User: What surface does this minibinder cover on its target, a bacterial ATPase?

Target: MEKIYIIGDIHTVSVFRLSGVEGVVSTADNALSKLEEIIVKRDAGIVLMTNDLAADLQARIREINLSMPSPVVIEIPAIDDTGGFRKSAMNYISEALGISL

Starting binder: DERREQLRLLDRAVKTARAYYEETGNDRALLALLEVFFFQAEDFIEDLDDEDYDDDLEDALESGRAVFARAREQGDPEEALDAVERFIDALLDQ

Computed backbone of the complex, before any changes:
């Protein structure tokens, strides 16, 4: 069974953990290391990663997405991201996960 | 181009999410993932050329939005999966 992981801040990860997604709490300094640990396990189908942690990892993320059959690395806004459309999308994501805003 | 590569990534992600749902039955995780994929697929519309954005594409996109909104309200993971797949496929056909 392929797993779904999320790498993010504690608030975003906590939201996704309630649904059974594997949560990895990270900071910008540790994000690459956490991503590589998941890749080496070879059990991930999807890795969600908050935009702030992915910002400096674009080349590696592109390499993974282009060269590997799995996982697919997808960037998401953090739960308290205030950027326009992203704020609206997080409301729907939170509702789907059963969390009141 | 690079935009099409991103759409193909979303298509792969939807297939993976479907397999995950078939194995786990986890409605909430699936619906949350589909919100992410739909949001990102909609973002690609802003980059379409006027020539590529014809009435047939517009109708397909509006239909996909309506079906997904209904599936979201009903908590219907199968209909939500189908809606997102059709939405992404319509974009890829350009």
């Amino acid at each position: 069974m392929e797993k779904i992981y999320i790498i993010g801040d504690i608030h975003t990860v906590s939201v996704f953990r309630l649904s059974g997604v594997e949560g990895v709490v990270s900071t910008a300094d540790n994000a690459l290391s956490k991503l590589e640990e998941i890749i080496v396990k070879r059990d991930a189908g999807i890795v969600l990663m908050t935009n702030d942690l992915a910002a400096d990892l674009q080349a590696r993320i592109r390499e993974i997405n282009l060269s590997m059959p799995s996982p697919v690395v997808i960037e998401i806004p953090a739960i308290d991201d205030t950027g326009g459309f992203r704020k609206s999308a997080m409301n729907y994501i939170s509702e789907a996960l059963g969390i009141s805003l | 181009d690079e935009r099409r590569e991103q759409l193909r990534l979303l298509d792969r992600a939807v297939k993976t999410a479907r397999a995950y749902y078939e194995e786990t039955g986890n409605d909430r995780a699936l619906l949350a993932l589909l919100e992410v994929f739909f949001f990102q697929a909609e973002d690609f519309i802003e980059d379409l050329d006027d020539e590529d954005y014809d009435d047939d594409l517009e109708d397909a996109l509006e239909s996909g939005r309506a079906v997904f909104a209904r599936a979201r309200e009903q908590g219907d993971p199968e209909e939500a999966l189908d809606a997102v797949e059709r939405f992404i496929d319509a974009l890829l056909d350009q």

Expert: It covers hydrophobic strand residues of the target, including I4, I46, L48, V72 and I76, nearby loops, and a helix bearing Y92, I93 and L97. The binder's first two helices make most of the contacts. All structures and binding effects here are inferred by computation, not observed.

User: Round 1 is R12H. In helix 1, the arginine hydrogen-bonds to the target backbone at N65, M68 and P69 and rests against V72. Is the change worth keeping?

Expert: No, predicted binding declines sharply, and no reliable bound arrangement emerges. Histidine is probably too short to reproduce those hydrogen bonds.

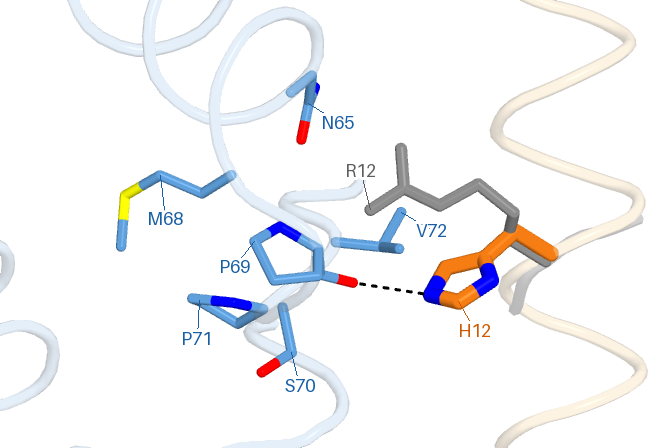
R12H is shown with target N65, M68, P69 and V72, with the old side chain gray, the new one orange and target residues blue. Here and below, any dashes link polar atoms that lie close in one sampled model; a bond that most other predictions lack is treated as absent in the text.

User: Round 2 is A29L, in helix 2, where alanine touches target S19. True or false: binding changes very little.

Expert: False; predicted binding improves, and A29L enters the working design. Leucine reaches target V21 as well as S19, and binder Y20 gains target M1. The added hydrophobic contact seems to outweigh two losses: binder R28's hydrogen bond to target L97, and binder L33's contact with target I4.

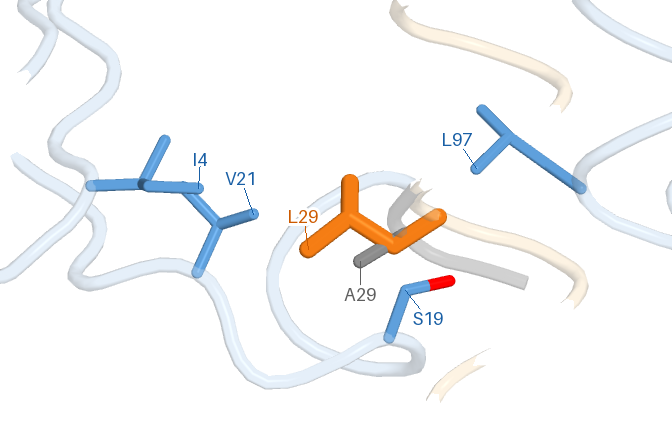
A29L is shown with target I4, S19, V21 and L97.

User: Round 3 is D43K, at a helix 2 position with no stable target contact. Would the binder hold on more firmly?

Expert: No, about as firmly in the model, so D43 stays. Lysine finds no partner either, which may be why reversing the charge matters little. Binder L33 loses target L48, at no evident cost.

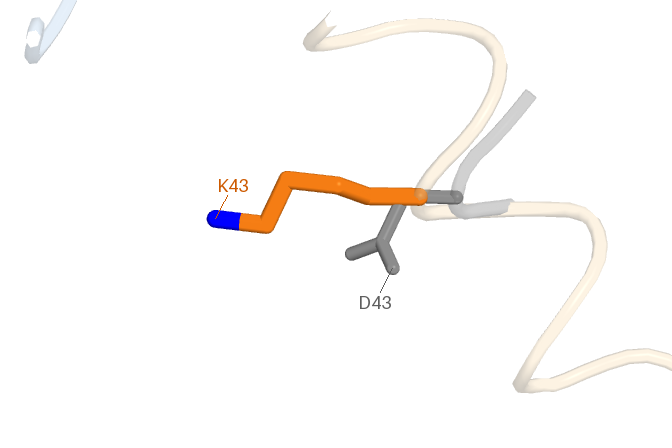
D43K is shown with no target residue near enough to draw.

User: Round 4 combines L10I, E23R, L33D and F37Y. On the target, L10 grazes I74, E23 meets M1, L33 meets L48, and F37 brushes I46 and I74. Good or bad for binding?

Expert: Very bad, by prediction, with no dependable placement of the binder. Aspartate facing hydrophobic target L48 is a plausible cause, but the changes are not separated.

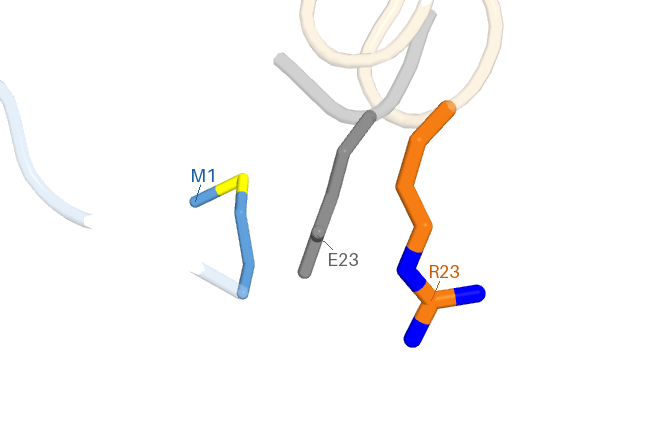
E23R is shown near target M1, with the variant overlaid on the earlier design's pose.

User: Round 5 is E35V, in helix 2, where glutamate lies against target Y92 and I93. What does it do to affinity?

Expert: It leaves predicted affinity about the same, and E35 stays. Valine touches the same residues, suggesting that this contact depends on side-chain carbons more than charge.

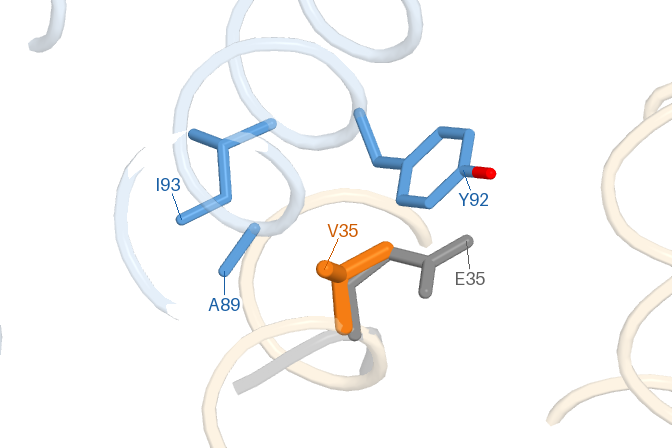
E35V is shown with target A89, Y92 and I93.

User: Round 6 is L9T, in helix 1, where leucine contacts target N65 and V72. Does the variant lose affinity?

Expert: No, it gains predicted affinity and becomes the working design. Threonine keeps only the N65 contact. A smaller, more polar residue may suit that polar neighbor, though the contacts alone don't explain the gain.

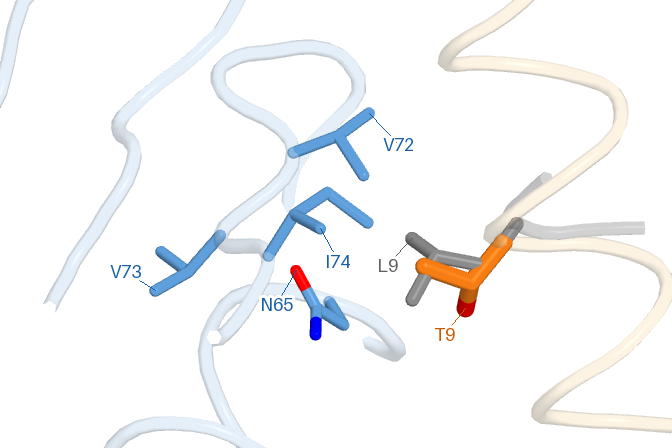
L9T is shown with target N65, V72, V73 and I74.

User: Round 7 combines T16V, R28M, L29N and F39L. On the target, T16 touches G45 and I46; R28 touches L97; L29 touches S19 and V21; and F39 touches F85, R86 and A89. Is this set worth adopting?

Expert: No, computed binding falls steeply, and the binder's position becomes uncertain. A polar residue at 29 and the missing ring at 39 could both weaken packing, but neither can be singled out.

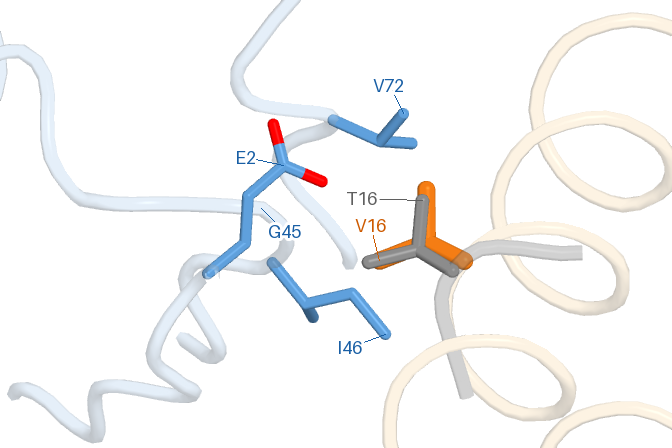
T16V is shown with target E2, G45, I46 and V72.

User: Round 8 is T16Q, replacing that helix 1 threonine beside target G45 and I46. True or false: binding changes very little.

Expert: True, as modelled, so T16 stays. Glutamine keeps I46, loses G45 and adds no hydrogen bond, so its extra length apparently brings little.

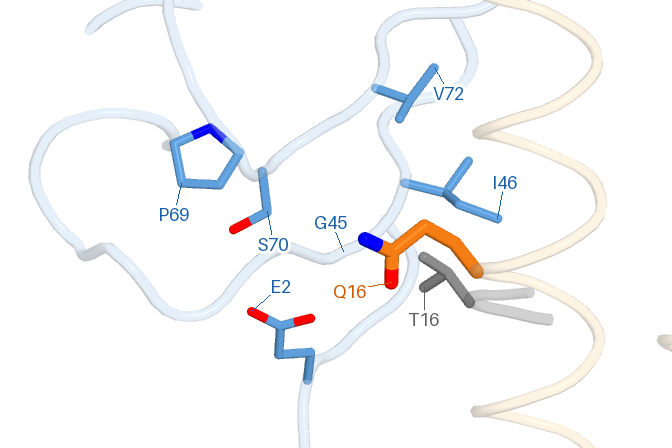
T16Q is shown with target E2, G45, I46 and S70.

User: Round 9 combines R28Y, E35F, F37H and R72K. On the target, R28 meets L97, E35 meets Y92 and I93, F37 meets I74, and R72, from helix 3, meets Y92. Would the hold be firmer?

Expert: No, it is predicted to be far weaker, with no trustworthy bound structure. New rings might crowd the target helix, or histidine might suit target I74 poorly; the cause is unresolved.

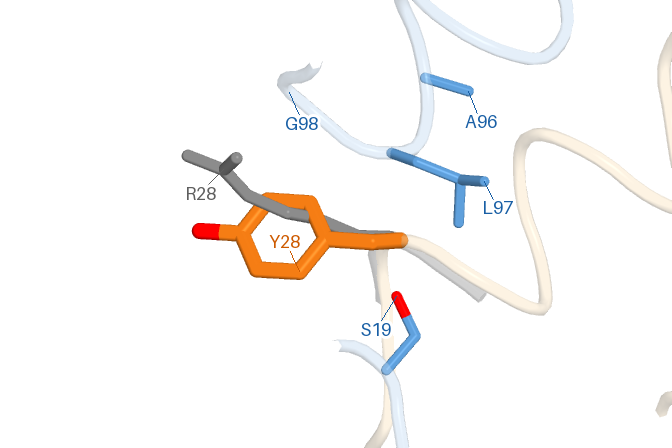
R28Y is shown near target S19, A96 and L97, with the variant overlaid on the earlier design's pose.

User: Round 10 combines T9S, L29K, L33V and E35L. On the target, T9 contacts N65, L29 contacts S19 and V21, L33 contacts L48, and E35 contacts Y92 and I93. Good or bad?

Expert: Very bad for predicted binding, and the binder shifts. S9 has no lasting contact, K29 only skims the target, V33 moves to target I4, and L35 keeps the old partners. Binder Y20, N26 and R72 lose their links to target I4, S19 and Y92, respectively, although V36 gains target F16. Disturbed packing at 29 and 33 may contribute.

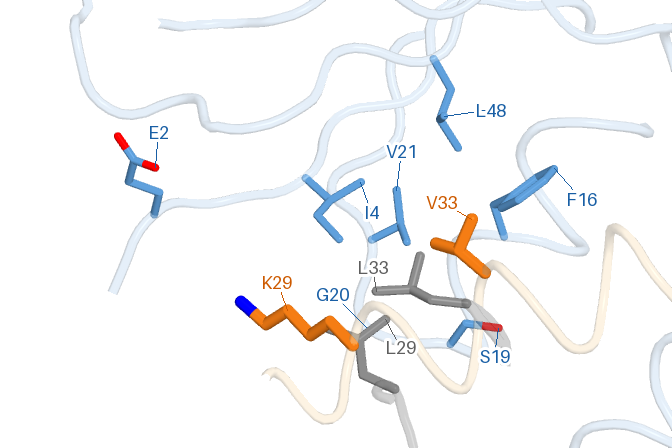
L29K and L33V are shown with target I4, S19, V21 and L48.

User: Round 11 is L33R alone, replacing the helix 2 leucine against target L48. What happens to affinity?

Expert: Predicted affinity drops greatly, and no convincing complex forms. A long, charged side chain probably fits badly among these hydrophobic strand residues.

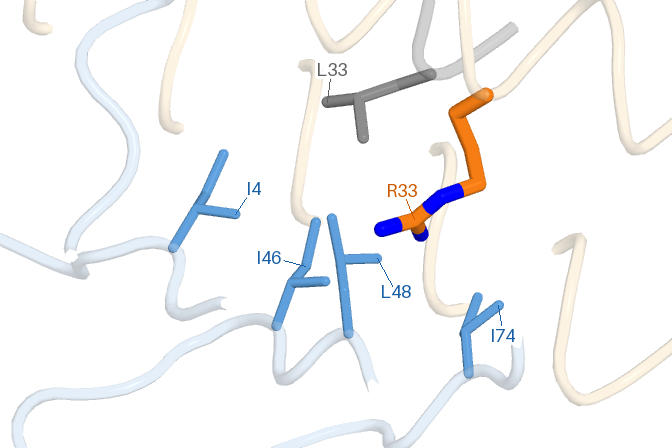
L33R is shown with target I4, I46, L48 and I74.

User: Round 12 is L33W, at the same contact with target L48. Is affinity lost?

Expert: Yes, the computed loss is large, again without a reliable placement. Tryptophan is hydrophobic but bulky, so size seems to matter too. L33 stays.

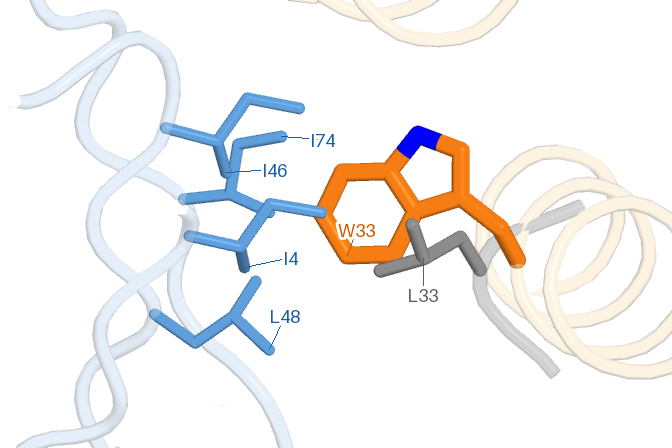
L33W is shown with target I4, I46, L48 and I74.

User: Round 13 is F39Y, in helix 2, where the ring rests on target F85, R86 and A89. Is it worth keeping?

Expert: Not especially; predicted binding barely changes, and F39 stays. Tyrosine has the same contacts, and its hydroxyl apparently finds no partner.

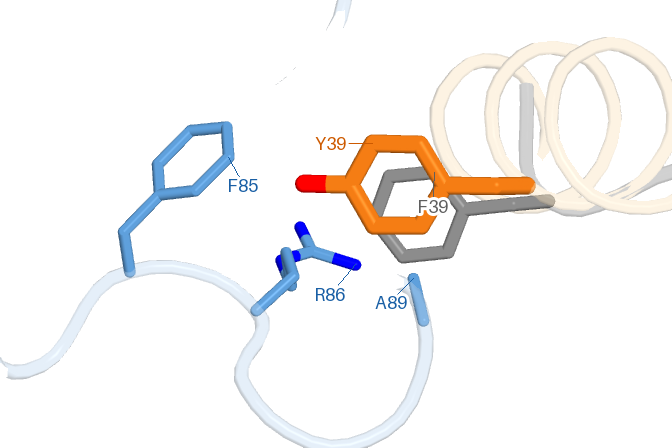
F39Y is shown with target F85, R86 and A89.

User: Round 14 is Q40N, in helix 2, where glutamine hydrogen-bonds to the backbone of target E75. True or false: binding hardly changes.

Expert: False; modelled binding improves, and Q40N joins the working design. Asparagine bonds to the same backbone, so the contacts don't explain the gain. Perhaps the shorter side chain gives up less freedom on binding.

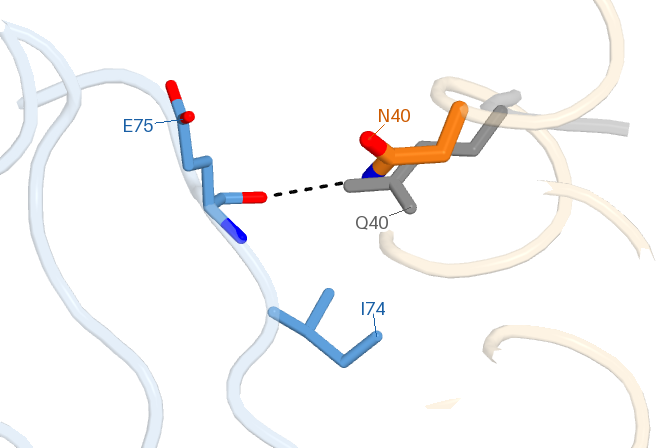
Q40N is shown with target I74 and E75.

User: Round 15 is A17I, in helix 1, where alanine just grazes target I46. Would the binder grip more firmly?

Expert: No, far less firmly, by prediction. Isoleucine does press against I46, but binder E35 loses target I93. The added bulk may keep the helices from seating properly.

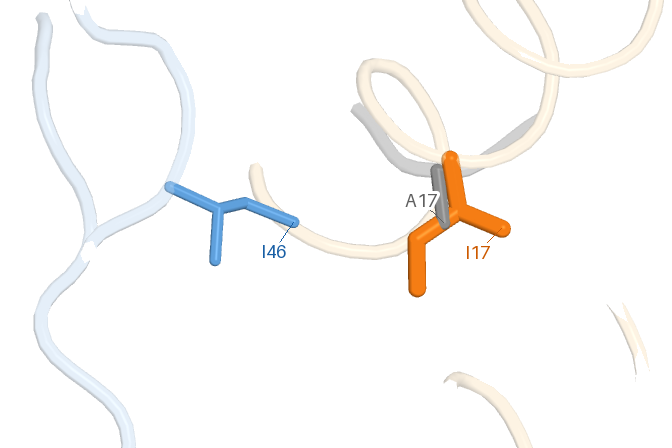
A17I is shown with target I46.

User: Round 16 combines T16K, R28A, V36A and F39Y. In the working design, T16 touches target G45 and I46; R28 touches target L97 and again bonds to its backbone; V36 meets target I76 and I93; and F39 now meets target P77, R86 and A89. Good or bad?

Expert: Good for predicted binding, and all four are carried forward. K16 keeps the old contacts, forms a salt bridge with target E2, lies along S70 and V72, and hydrogen-bonds to S70 and the P69 backbone. Y39 hydrogen-bonds to target N51 and R86 while contacting I76, P77 and A89. A28 keeps target L97 without the hydrogen bond, A36 only brushes its partners, and binder T9 loses a contact it had picked up with target V72.

The new polar bonds plausibly outweigh the losses, but no single change earns the credit. Since F39Y alone makes little difference in round 13, its bonds probably depend on the surrounding changes.

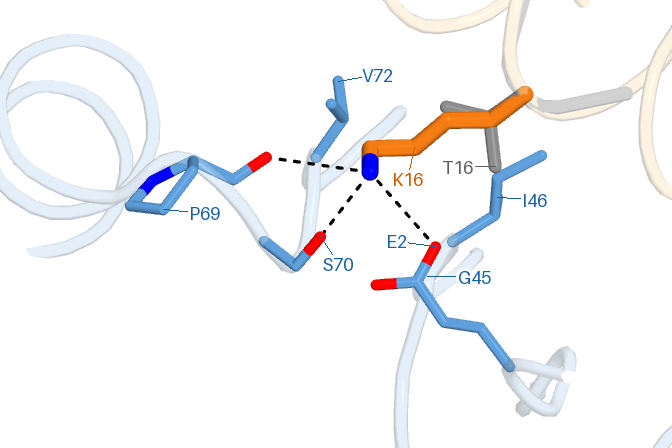
T16K is shown with target E2, G45, I46, P69, S70 and V72.

User: Round 17 is A32Q, in helix 2, where alanine sits against target I93 and L97. What does it do to affinity?

Expert: It greatly reduces expected affinity. Glutamine instead touches target F16 and hydrogen-bonds to S19, which binder L29 also regains. These contacts apparently cannot replace alanine's close fit against the hydrophobic helix face.

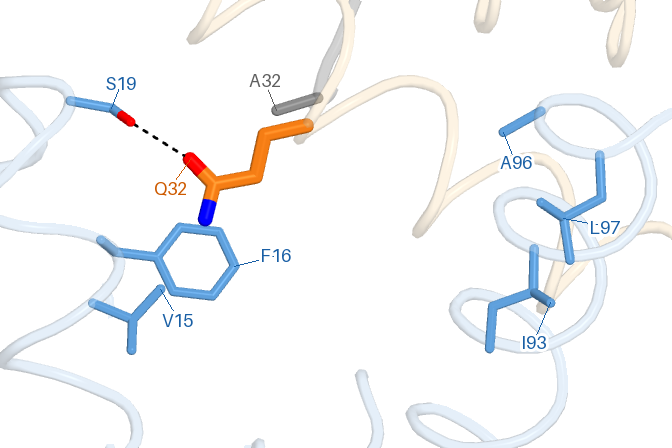
A32Q is shown with target F16, S19, I93 and L97.

User: Round 18 combines E2P, K15R, A28R and A32Q. Binder E2 grazes target R62, K15 has no regular partner, A28 touches target L97, and A32 touches target I93 and L97. Does this variant lose affinity?

Expert: Yes, predicted affinity falls. P2 and R15 make no stable target contact, while R28 touches target L97 and bonds to the A96 backbone. Q32 keeps target I93 and L97 and bonds to S19, which binder L29 touches again. Retaining the helix contacts may explain why the loss is milder than with A32Q alone.

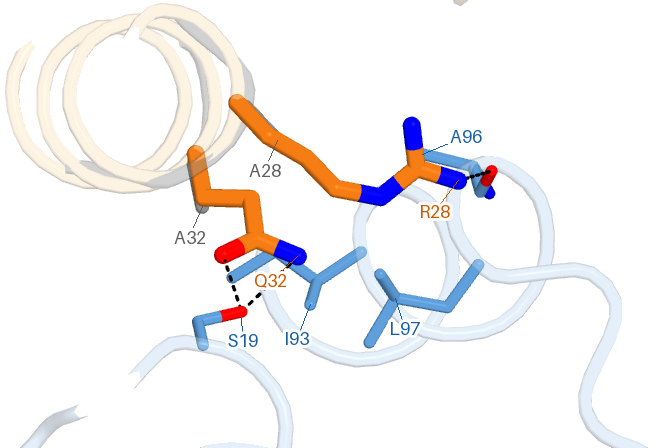
A32Q and A28R are shown with target S19, I93, A96 and L97.

User: Round 19 combines L10I, E23R, A32Q and R72Y. On the target, L10 brushes I74, E23 meets M1, A32 meets I93 and L97, and R72 meets Y92. Are these worth adopting?

Expert: No, computed binding declines sharply, and the binder shifts. I10 and R23 keep the old contacts, Y72 has no steady partner, and Q32 turns to target F16 and S19. Binder L29 regains target S19, but Y20 and T24 lose target M1, and E35 loses target Y92. A32Q probably contributes, given its effect alone.

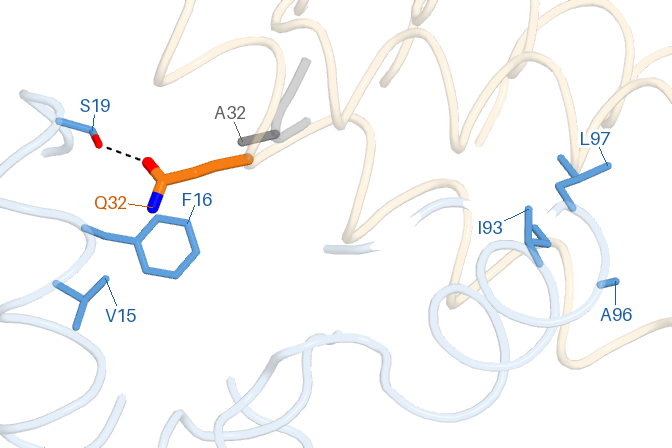
A32Q is shown with target V15, F16, S19, I93 and L97.

User: Which design is best overall?

Expert: The working design from round 16, carrying L9T, T16K, R28A, A29L, V36A, F39Y and Q40N. It is predicted to bind far better than the start, with a confidently modelled interface.

Its sequence: DERREQLRTLDRAVKKARAYYEETGNDALLLALLEAFFYNAEDFIEDLDDEDYDDDLEDALESGRAVFARAREQGDPEEALDAVERFIDALLDQ

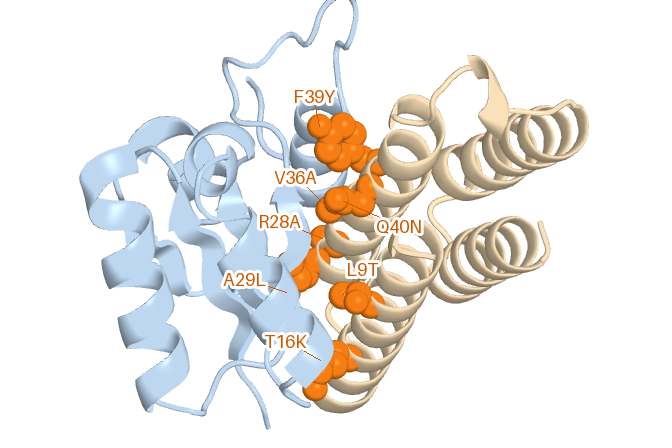
The final complex is shown with the target pale blue, the binder pale orange and side chains that differ from the start as orange spheres.

User: What does this target want from a binder?

Expert: The predictions favor a closely fitted hydrophobic center: leucine at 29 against target V21, leucine at 33 against target L48, and alanine at 32 against target I93 and L97. Binder Y20 and F37 add aromatic contacts with target I4 and I74, respectively.

Around that center, they favor polar side chains of suitable reach: arginine at 12 for the target backbone at N65, M68 and P69, threonine at 9 beside target N65, and asparagine at 40 for the backbone of target E75. Lysine at 16 and tyrosine at 39 are favored as a set with alanines at 28 and 36. Position 35 tolerates valine, and 43 tolerates lysine.

The predictions argue against histidine at 12, extra bulk at 17 or 32, and charged or oversized residues at 33.